# Fitting an antibody to an actin-family protein

How do you bind a surface that mixes charge with grease? This site, on an actin-family protein from Thermoanaerobacter, sets arginine, lysine and aspartate among tyrosines and valines, on strands bordered by loops. Covering such a surface displaces water, so a binder must pack against it while giving buried polar groups new partners.

Target sequence: MINDISPLVVDPGTGTVRCGTGYCSYTHIKVSHVGMLVAAEFYADFVIVNGGYDYISKVYDHAIAMVGTYSLTSFGINKAWEDISGPAYATLEWEGSTIGGYYTTTFRLMIIRWKR

Starting antibody Fv: VH: EVKLHQSGAELVNPGASVKISCKAPGYTFKNDFMEWVKQRPGHGLEWIGEIFPYFGSANYNEKFKDKATFTADTSSNTAYMQLSSLTSDDSAVYYCAKNPEFYWGQGTTVTVSS VL: DIELTQSPSSMYASLGERVTITCKASQDVGEALNWFQQKPGKSPKTLIYHADKLQDGVPSRFSGSGSGQDYSLIISSLEFEDMGIYYCLQDKKLPLTFGGGTKLELK

The predicted pose of the binder on its target:
């Protein structure tokens, strides 16, 4: 049954997905970026609601690796529920310094849930 | 602190029903699946099913879908499992467990008399 | 259904010994593999969840590793209180399934 409900089905990867009537719950979904000089990840739990607004229930287990040094500035859910005013989203944010420490750059890794 | 507390032991007659409660404070109850598990000697551990309290939506193991019914009360952070038409095969220890992390309740022993 | 095969089914080990218990899944369970301990007459106590995350209140001598279909629970230095039965549990796909258990006894 099911699942042809949303055009944006998320691949659970190493995590899990469970669906009921009108929804799919995603658990332990890795959100990551892997580049040559910076890598970051965190895990998220969220629900996609057919014919309704999606929401992010938890974010956890962040990790950051980069050349130089870094300082975590924030990690959390900025807006838990999608609604008419905007998407549901959560952010891992940090500041990194180059070797030598002359410049700092703000980095963000985000999960965003938004439907038309 | 996540601590799941189940209702006490039940001694019941064949053909009766029993309703086991699982009070689950210490986390956002509605956002996590609650699992129900049966344990008896010689059969190991068996997953009965789960409920997603936010929507009250349950997934049942096919073996138990005519035996067990799940409900949840998000105002009291309590999940319930009702077992119906009890037989001696239903005599077991029943556990609730929060998924993820699997914090387990203390268990509820159900004994179906002969 | 996903079958979980634990090895060994039982074992004896000495205090201070490194113990490894394995769980093989019949298909990929990703990070949805959990380990718990059960002592006689007691409820299960989860040791490891999400394959390698240590549960609150569990001593650091316990660790989990593995991915895909092959997982291990490791006790780095066995203590007297560690005797009991150890189970793996997958929650990648319904129905949730359990390993057959590994009984750990002290010499």
């Amino acid at each position: 049954m099911i699942n042809d409900i949303s055009p944006l089905v998320v691949d659970p990867g190493t995590g899990t997905v469970r669906c009921g009537t009108g929804y799919c719950s995603y658990t332990h979904i890795k959100v990551s970026h892997v580049g040559m000089l910076v890598a970051a990840e965190f895990y998220a739990d969220f629900v996609i609601v057919n014919g309704g607004y999606d929401y992010i229930s938890k974010v956890y287990d962040h990790a950051i690796a980069m050349v130089g040094t870094y300082s975590l500035t924030s990690f959390g859910i900025n807006k838990a529920w999608e609604d008419i005013s905007g998407p549901a989203y959560a952010t891992l944010e940090w500041e990194g310094s180059t070797i030598g420490g002359y410049y700092t750059t703000t980095f963000r890794l985000m999960i965003i849930r938004w439907k038309r | 602190e996540v601590k799941l507390h189940q209702s006490g032991a039940e001694l019941v007659n064949p053909g009766a029903s029993v309703k086991i409660s699982c009070k689950a404070p210490g986390y956002t109850f509605k956002n996590d699946f609650m699992e129900w598990v049966k344990q008896r000697p010689g059969h190991g551990l068996e997953w009965i099913g789960e409920i997603f309290p936010y929507f009250g939506s349950a997934n049942y193991n096919e073996k138990f879908k005519d035996k067990a019914t799940f409900t949840a009360d998000t105002s009291s952070n309590t999940a319930y499992m009702q077992l119906s038409s009890l037989t001696s095969d239903d005599s077991a220890v029943y556990y609730c467990a929060k998924n993820p992390e699997f914090y387990w309740g203390q268990g509820t022993t159900v004994t179906v008399s002969s | 259904d996903i079958e979980l095969t634990q090895s060994p089914s039982s074992m004896y080990a000495s205090l201070g010994e490194r113990v490894t218990i394995t769980c093989k899944a019949s298909q990929d369970v990703g990070e949805a593999l959990n380990w718990f301990q059960q002592k006689p007459g007691k409820s299960p106590k989860t040791l490891i969840y999400h394959a390698d995350k240590l549960q609150d209140g569990v001593p650091s001598r316990f660790s989990g590793s593995g991915s895909g279909q092959d997982y291990s629970l490791i006790i780095s230095s066995l203590e007297f209180e560690d005797m009991g039965i150890y189970y793996c549990l997958q929650d990648k796909k319904l129905p949730l399934t359990f390993g057959g258990g590994t009984k750990l006894e002290l010499k």

Numbering runs sequentially along each chain, without an antibody numbering scheme. All structures and binding changes here are a computational model's predictions, not observations. Each variant is built on, and compared with, the parent sequence, meaning the best design so far.

## Heavy-chain N31K with light-chain E31Y

Heavy-chain Asn31, in CDR-H1, rests against target Ser57. Light-chain Glu31, in CDR-L1, pairs backbones with target Thr14 and hydrogen-bonds to target His28 and Tyr43. Does N31K/E31Y improve binding?

Prediction: No, it makes binding far worse. No reliable docked arrangement emerges, so there are no new contacts to read, and either mutation could be responsible.

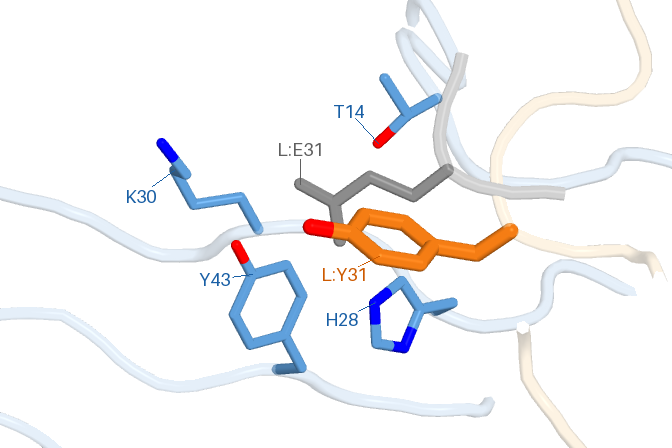
Light-chain E31Y near target Thr14, His28 and Tyr43, with the old side chain gray, the new one orange and target residues blue. Dashes in these pictures mark polar contacts in a single prediction; some don't hold up in repeat predictions, and the text doesn't count them.

## Light-chain E31Y/D91E

Light-chain Asp91, in CDR-L3, hydrogen-bonds through its backbone to target Arg18, while Glu31 meets target Thr14, His28 and Tyr43. Can you tell me if E31Y/D91E compromises binding?

Prediction: Yes, severely. Again the model cannot place the antibody with confidence. Tyrosine is common to both variants so far, but has not been tested alone.

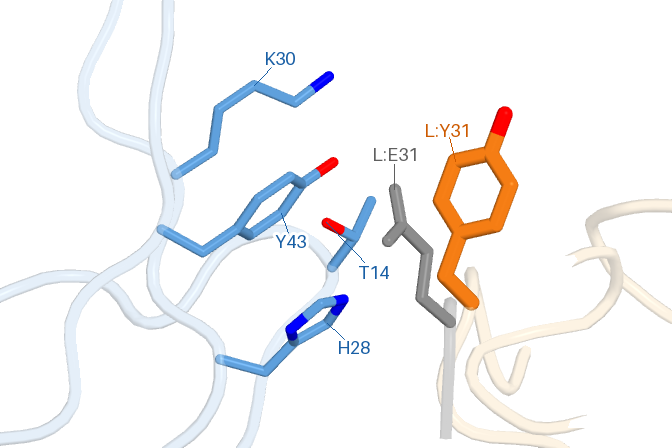
Light-chain E31Y, laid onto the parent's pose, near target Thr14, His28 and Tyr43.

## Heavy-chain Y54R

Heavy-chain Tyr54, in CDR-H2, lies against target Tyr55 and Trp81. What verdict would you give Y54R?

Prediction: Favourable; binding goes up. Arginine keeps contact with both rings and adds a hydrogen bond to Tyr55, while heavy-chain Asp32 no longer sits near the like-charged target Asp45. A more flexible side chain may let the loops settle more comfortably. This variant becomes the parent sequence.

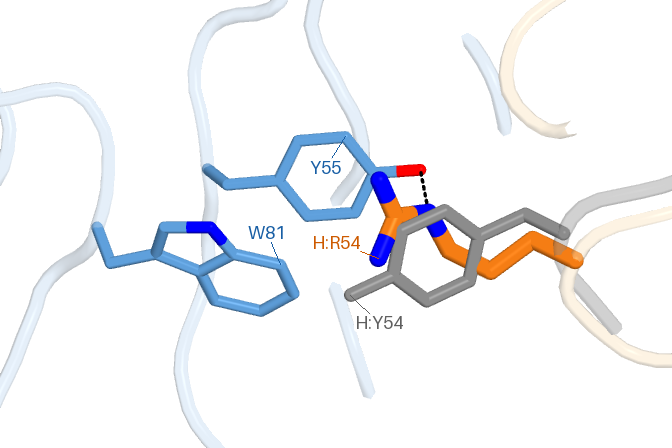
Heavy-chain Y54R beside target Tyr55 and Trp81.

## Heavy-chain F33M

Heavy-chain Phe33, in CDR-H1, presses against target Arg18 and Ser25. Does F33M improve binding?

Prediction: No, it's roughly neutral. Methionine still covers Arg18, though the Ser25 contact goes, as does a salt bridge from heavy-chain Glu35 to Arg18. Nonpolar bulk beside the arginine may matter more than a ring as such. The parent keeps phenylalanine.

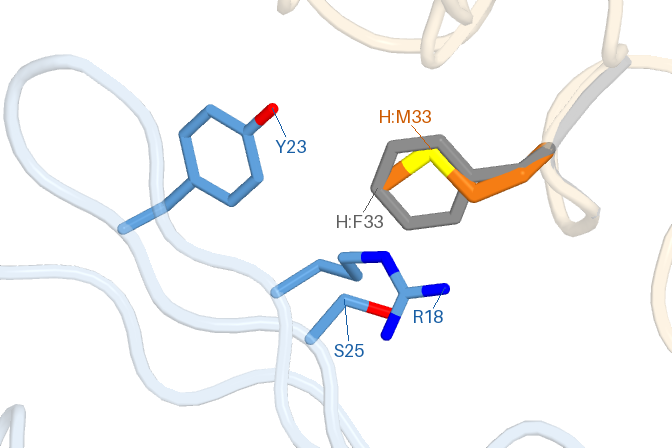
Heavy-chain F33M near target Arg18, Tyr23 and Ser25.

## Light-chain D91E

This mutation lengthens light-chain Asp91, whose backbone bonds to target Arg18, by one methylene and keeps its charge. Does D91E compromise binding?

Prediction: Yes, badly, and no dependable complex is found. D91E alone could therefore account for the E31Y/D91E result. Perhaps the longer side chain disturbs the loop that presents this backbone.

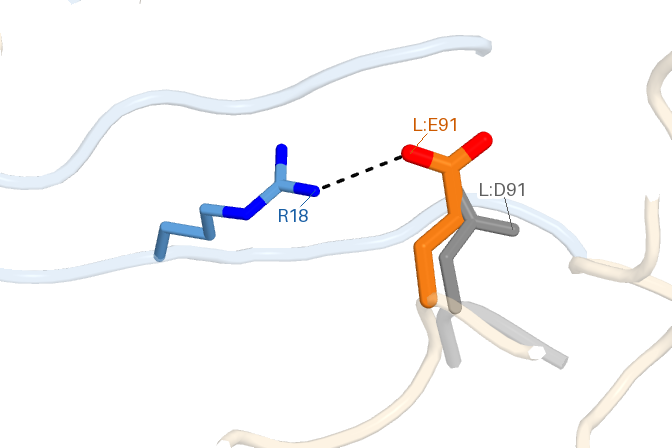
Light-chain D91E beside target Arg18.

## Heavy-chain K30T with light-chain E31T

Heavy-chain Lys30, in CDR-H1, has no lasting contact with the target. Light-chain Glu31 engages target Thr14, His28 and Tyr43. What verdict would you give K30T/E31T?

Prediction: Favourable; binding rises. Heavy-chain Thr30 just brushes target Tyr55. Light-chain Thr31 gives up Tyr43, but keeps the backbone pairing and the His28 bond, and gains a hydrogen bond to the Thr14 backbone. A short hydroxyl-bearing side chain plausibly suits this loop, though the credit cannot be divided. Both mutations enter the parent sequence.

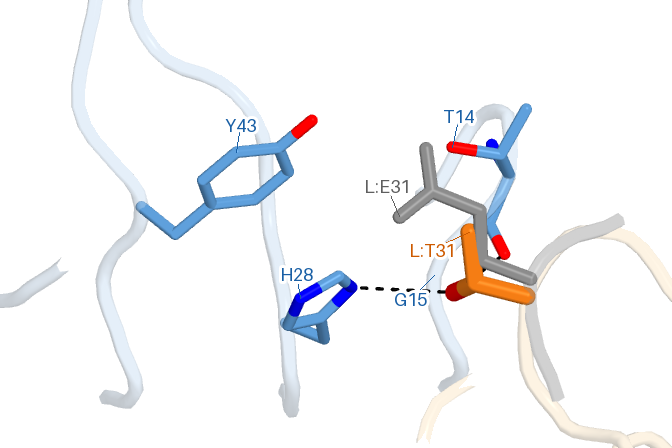
Light-chain E31T among target Thr14, Gly15, His28 and Tyr43.

## Light-chain D91E on the threonine-bearing parent

With both threonines in place, light-chain Asp91 still offers its backbone to target Arg18. Does D91E improve binding in this setting?

Prediction: No, it makes binding much worse, again with no trustworthy pose. The same result on different parents suggests a requirement for aspartate's shape, beyond its charge.

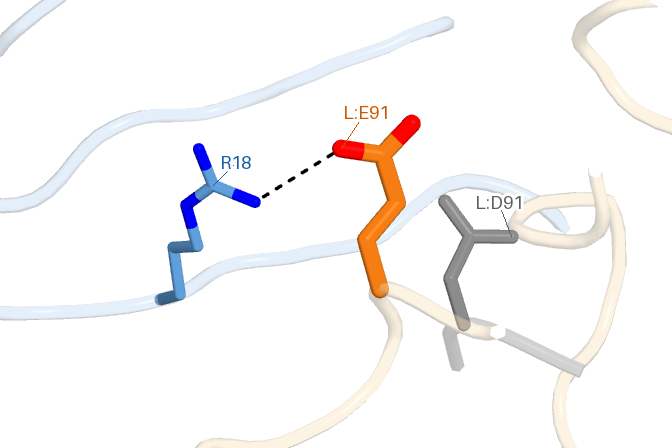
Light-chain D91E next to target Arg18.

## Heavy-chain R54V with light-chain L94V

Heavy-chain Arg54 bonds to target Tyr55 and lies against it and Trp81. Light-chain Leu94, in CDR-L3, leans on target Arg18. Can you tell me if R54V/L94V compromises binding?

Prediction: It doesn't; it strengthens it. Val94 still meets Arg18, while Val54 only grazes Tyr55. Nearby, the heavy-chain Thr30 backbone now bonds to Tyr55, and heavy-chain Asn31 bonds to target Ser25 and the Tyr26 backbone. Target Lys58 loses both its salt bridge with heavy-chain Asp32 and its unfavourable proximity to heavy-chain Lys98.

Arginine's own contacts thus appear dispensable. Smaller side chains may let CDR-H1 seat better, although neither mutation is isolated. Both are carried forward.

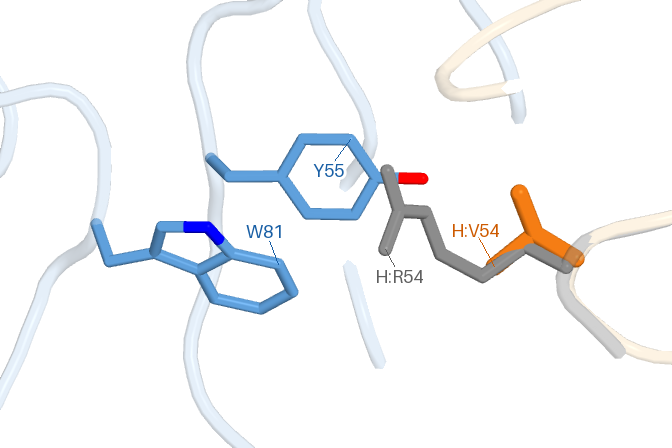
Heavy-chain R54V near target Tyr55 and Trp81.

## Heavy-chain F55V

Heavy-chain Phe55, in CDR-H2, spans target Tyr23 and Val49. What verdict would you give F55V?

Prediction: Unfavourable; binding goes down. Valine touches Tyr23 but misses Val49, probably for lack of reach. Heavy-chain Phe33 picks up contact with Tyr23, and the salt bridge from heavy-chain Glu35 to target Arg18 disappears. Phenylalanine stays.

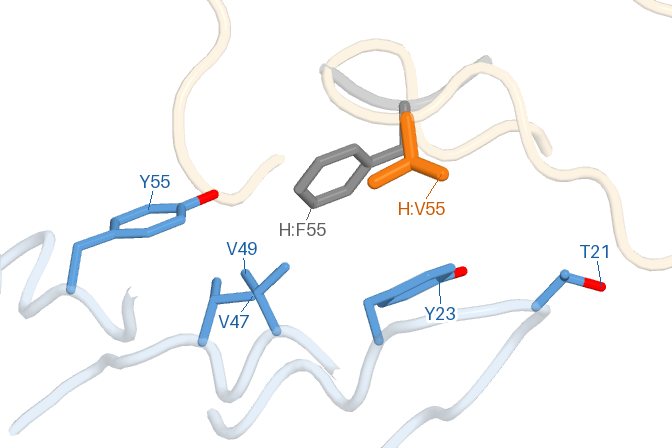
Heavy-chain F55V near target Tyr23, Val47 and Val49.

## Heavy-chain E50W with light-chain T31L

Heavy-chain Glu50, in CDR-H2, forms a salt bridge with target Arg18. Light-chain Thr31 hydrogen-bonds to target Thr14 and His28. Does E50W/T31L improve binding?

Prediction: No, it makes binding far worse. The antibody shifts on the target. Tryptophan lies against Arg18 without balancing its charge, leucine scarcely reaches Thr14, and heavy-chain Asn31 and Phe52 lose contacts too. Removing polar partners in both places is the likely cost, in unknown shares.

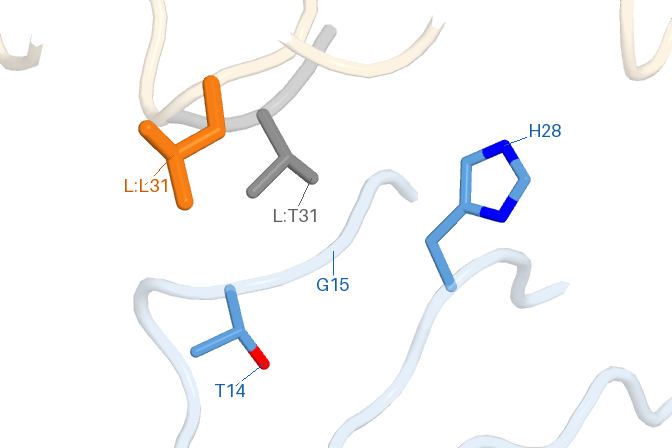
Light-chain T31L near target Thr14, Gly15 and His28.

## Heavy-chain E101D with light-chain G30I

Heavy-chain Glu101, in CDR-H3, pairs with the charge of target Lys58. Light-chain Gly30, in CDR-L1, makes only glancing contact with target Thr14. Does E101D/G30I compromise binding?

Prediction: Yes, heavily. Aspartate keeps the salt bridge, and isoleucine adds packing against target Gly13 and Thr14. However, light-chain Thr31 loses its hydrogen bonds to Thr14, and heavy-chain Asn31 its bond to the target Phe46 backbone. Bulk in place of glycine may pry the loops apart, though E101D could also contribute.

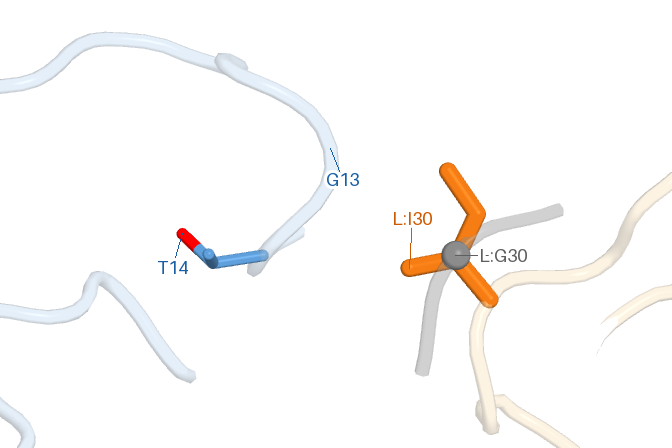
Light-chain G30I beside target Gly13 and Thr14.

## Heavy-chain F55I

Return to heavy-chain Phe55, resting on target Tyr23 and Val49. Isoleucine is one carbon larger than valine. What verdict would you give F55I?

Prediction: Unfavourable; binding falls. Like valine, isoleucine keeps Tyr23 and loses Val49. The two results suggest that this patch needs the length and flat face of a ring as well as hydrophobicity.

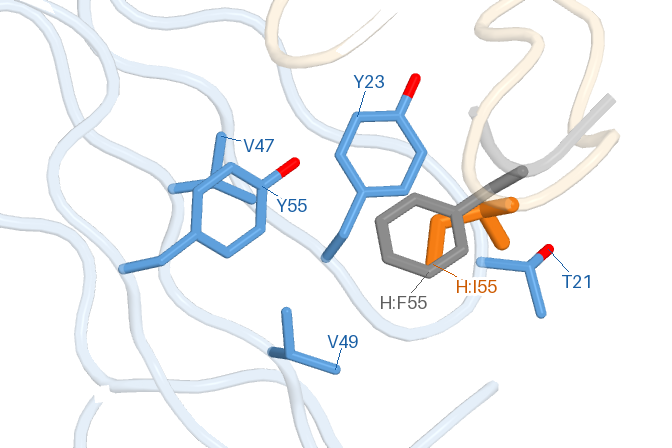
Heavy-chain F55I near target Tyr23, Val47 and Val49.

## Heavy-chain F33E with light-chain T31A

Heavy-chain Phe33 covers target Arg18 and Ser25, and light-chain Thr31 bonds to target Thr14 and His28. Does F33E/T31A improve binding?

Prediction: No, it makes binding far worse, leaving no credible pose to inspect. Glutamate near arginine sounds attractive, but heavy-chain Glu35 and Glu50 already serve Arg18, so another acid may crowd them. Alanine also removes threonine's hydroxyl, and either change could explain the result.

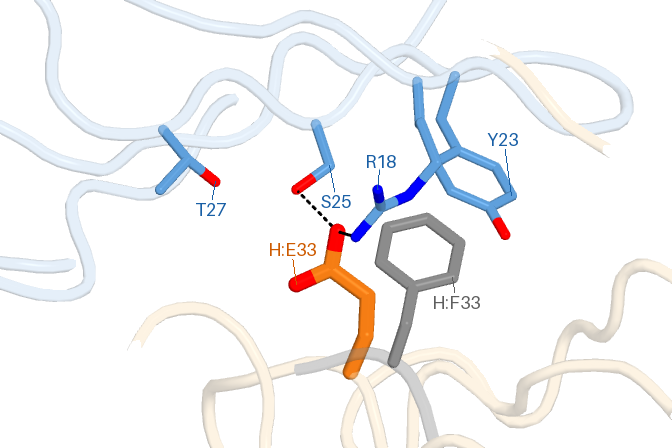
Heavy-chain F33E near target Arg18, Tyr23 and Ser25.

## Heavy-chain S57G with light-chain T31Y

Heavy-chain Ser57, in CDR-H2, hydrogen-bonds to target Tyr23. Light-chain Thr31 holds target Thr14 and His28. Can you tell me if S57G/T31Y compromises binding?

Prediction: Yes, binding is compromised. Glycine hardly contacts Tyr23. Tyrosine keeps the backbone pairing with Thr14 and lies against target His28 and Tyr43, so it can fit here, but threonine's side-chain hydrogen bonds are gone. Lost bonds at either position could explain the decline.

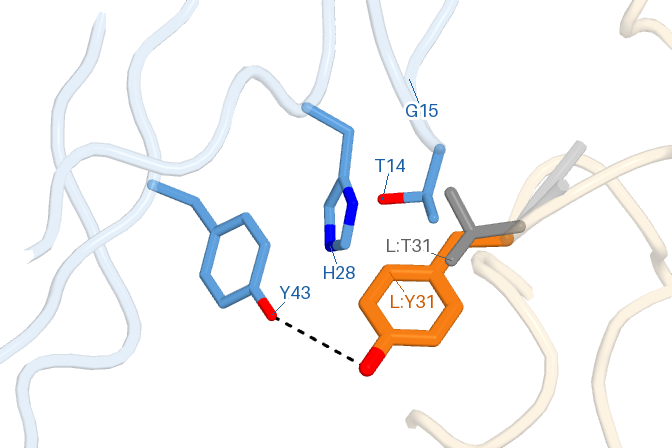
Light-chain T31Y among target Thr14, His28 and Tyr43.

## Heavy-chain F33H with light-chain L96P

Heavy-chain Phe33 sits against target Arg18 and Ser25, while light-chain Leu96, in CDR-L3, only skims Arg18. What verdict would you give F33H/L96P?

Prediction: Strongly unfavourable; binding drops sharply. Histidine keeps Arg18 and bonds to target Tyr23, and proline still skims Arg18. Other heavy-chain contacts appear, including packing on target Val47, but heavy-chain Asn31 loses its bonds to target Ser25, Tyr26 and Phe46. That trade looks costly, whether it comes from the more polar ring or from proline reshaping CDR-L3.

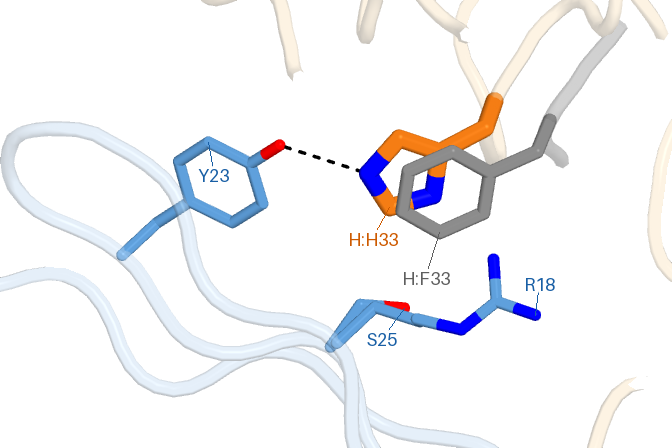
Heavy-chain F33H near target Arg18, Tyr23 and Ser25.

## Heavy-chain E50Y

Heavy-chain Glu50 both touches target Arg18 and pairs with its charge. Does E50Y improve binding?

Prediction: No, it makes binding worse. Tyrosine still lies against Arg18, but the salt bridge is gone, and light-chain Asp91 and Val94 lose their contacts with that arginine. As with tryptophan, a ring seems a poor substitute for the acid, which may also position Arg18 for its other partners.

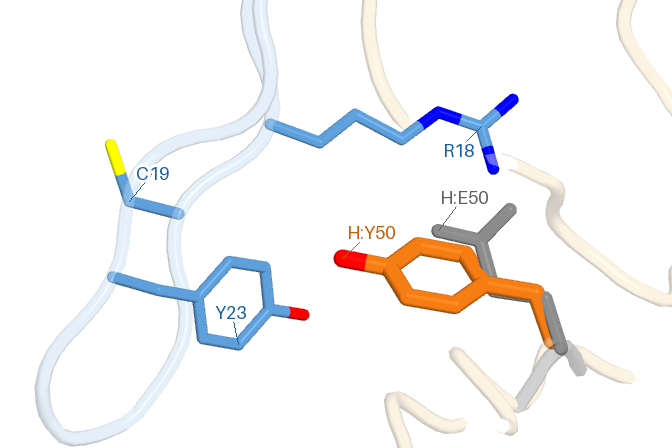
Heavy-chain E50Y near target Arg18, Cys19 and Tyr23.

## Light-chain H50L

Light-chain His50, in CDR-L2, packs against target His28 and hydrogen-bonds to it. Does H50L compromise binding?

Prediction: Yes, greatly. Leucine keeps the packing but cannot make the bond. Light-chain Thr31 also loses its bond to His28, and heavy-chain Asn31 its bonds to the target backbone. The histidine probably helps align a wider polar network.

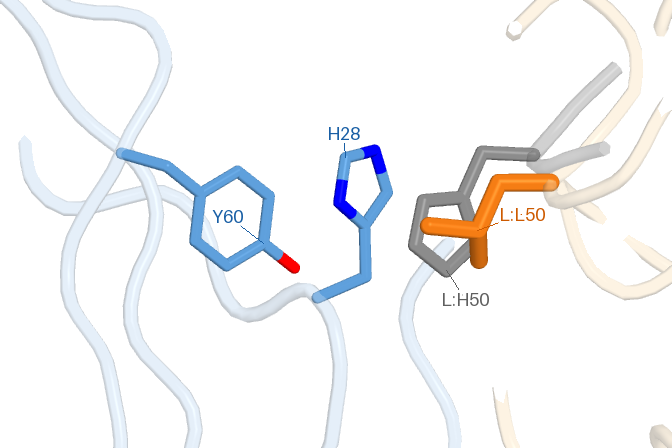
Light-chain H50L near target His28 and Tyr60.

## What this target wants from a binder

The best design carries heavy-chain K30T/Y54V and light-chain E31T/L94V. It has a confidently modelled interface and is predicted to bind far better than the starting antibody.

Final sequence: VH: EVKLHQSGAELVNPGASVKISCKAPGYTFTNDFMEWVKQRPGHGLEWIGEIFPVFGSANYNEKFKDKATFTADTSSNTAYMQLSSLTSDDSAVYYCAKNPEFYWGQGTTVTVSS VL: DIELTQSPSSMYASLGERVTITCKASQDVGTALNWFQQKPGKSPKTLIYHADKLQDGVPSRFSGSGSGQDYSLIISSLEFEDMGIYYCLQDKKVPLTFGGGTKLELK

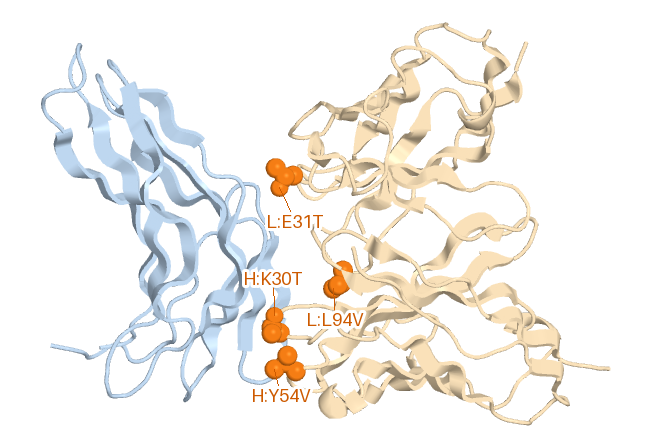
The final complex, with the target pale blue, the binder pale orange and side chains that differ from the start as orange spheres.

The predictions favour surrounding target Arg18 with acids at heavy-chain 35 and 50, nonpolar bulk at heavy-chain 33 and light-chain 94, and the backbone of an aspartate at light-chain 91. Target Tyr23 is best served by heavy-chain Phe52, Ser57 and Phe55, whose ring also reaches target Val49.

At target Thr14 and His28, they favour compact hydrogen-bonding side chains, light-chain Thr31 and His50, with glycine retained at light-chain 30. Heavy-chain Asn31 bonds to the target's strands, with room perhaps provided by small residues at heavy-chain 30 and 54. Further support comes from heavy-chain Glu101 at target Lys58, light-chain Lys53 at target Asp61, and light-chain Lys92 at the backbone of target Gly13 and Gly15.

The clearest things to avoid are lengthening light-chain Asp91, replacing heavy-chain Phe55 with a short branched residue, and trading the polar groups of heavy-chain Glu50 or light-chain His50 for packing alone. In these predictions, a new contact is seldom worth the loss of established hydrogen bonds.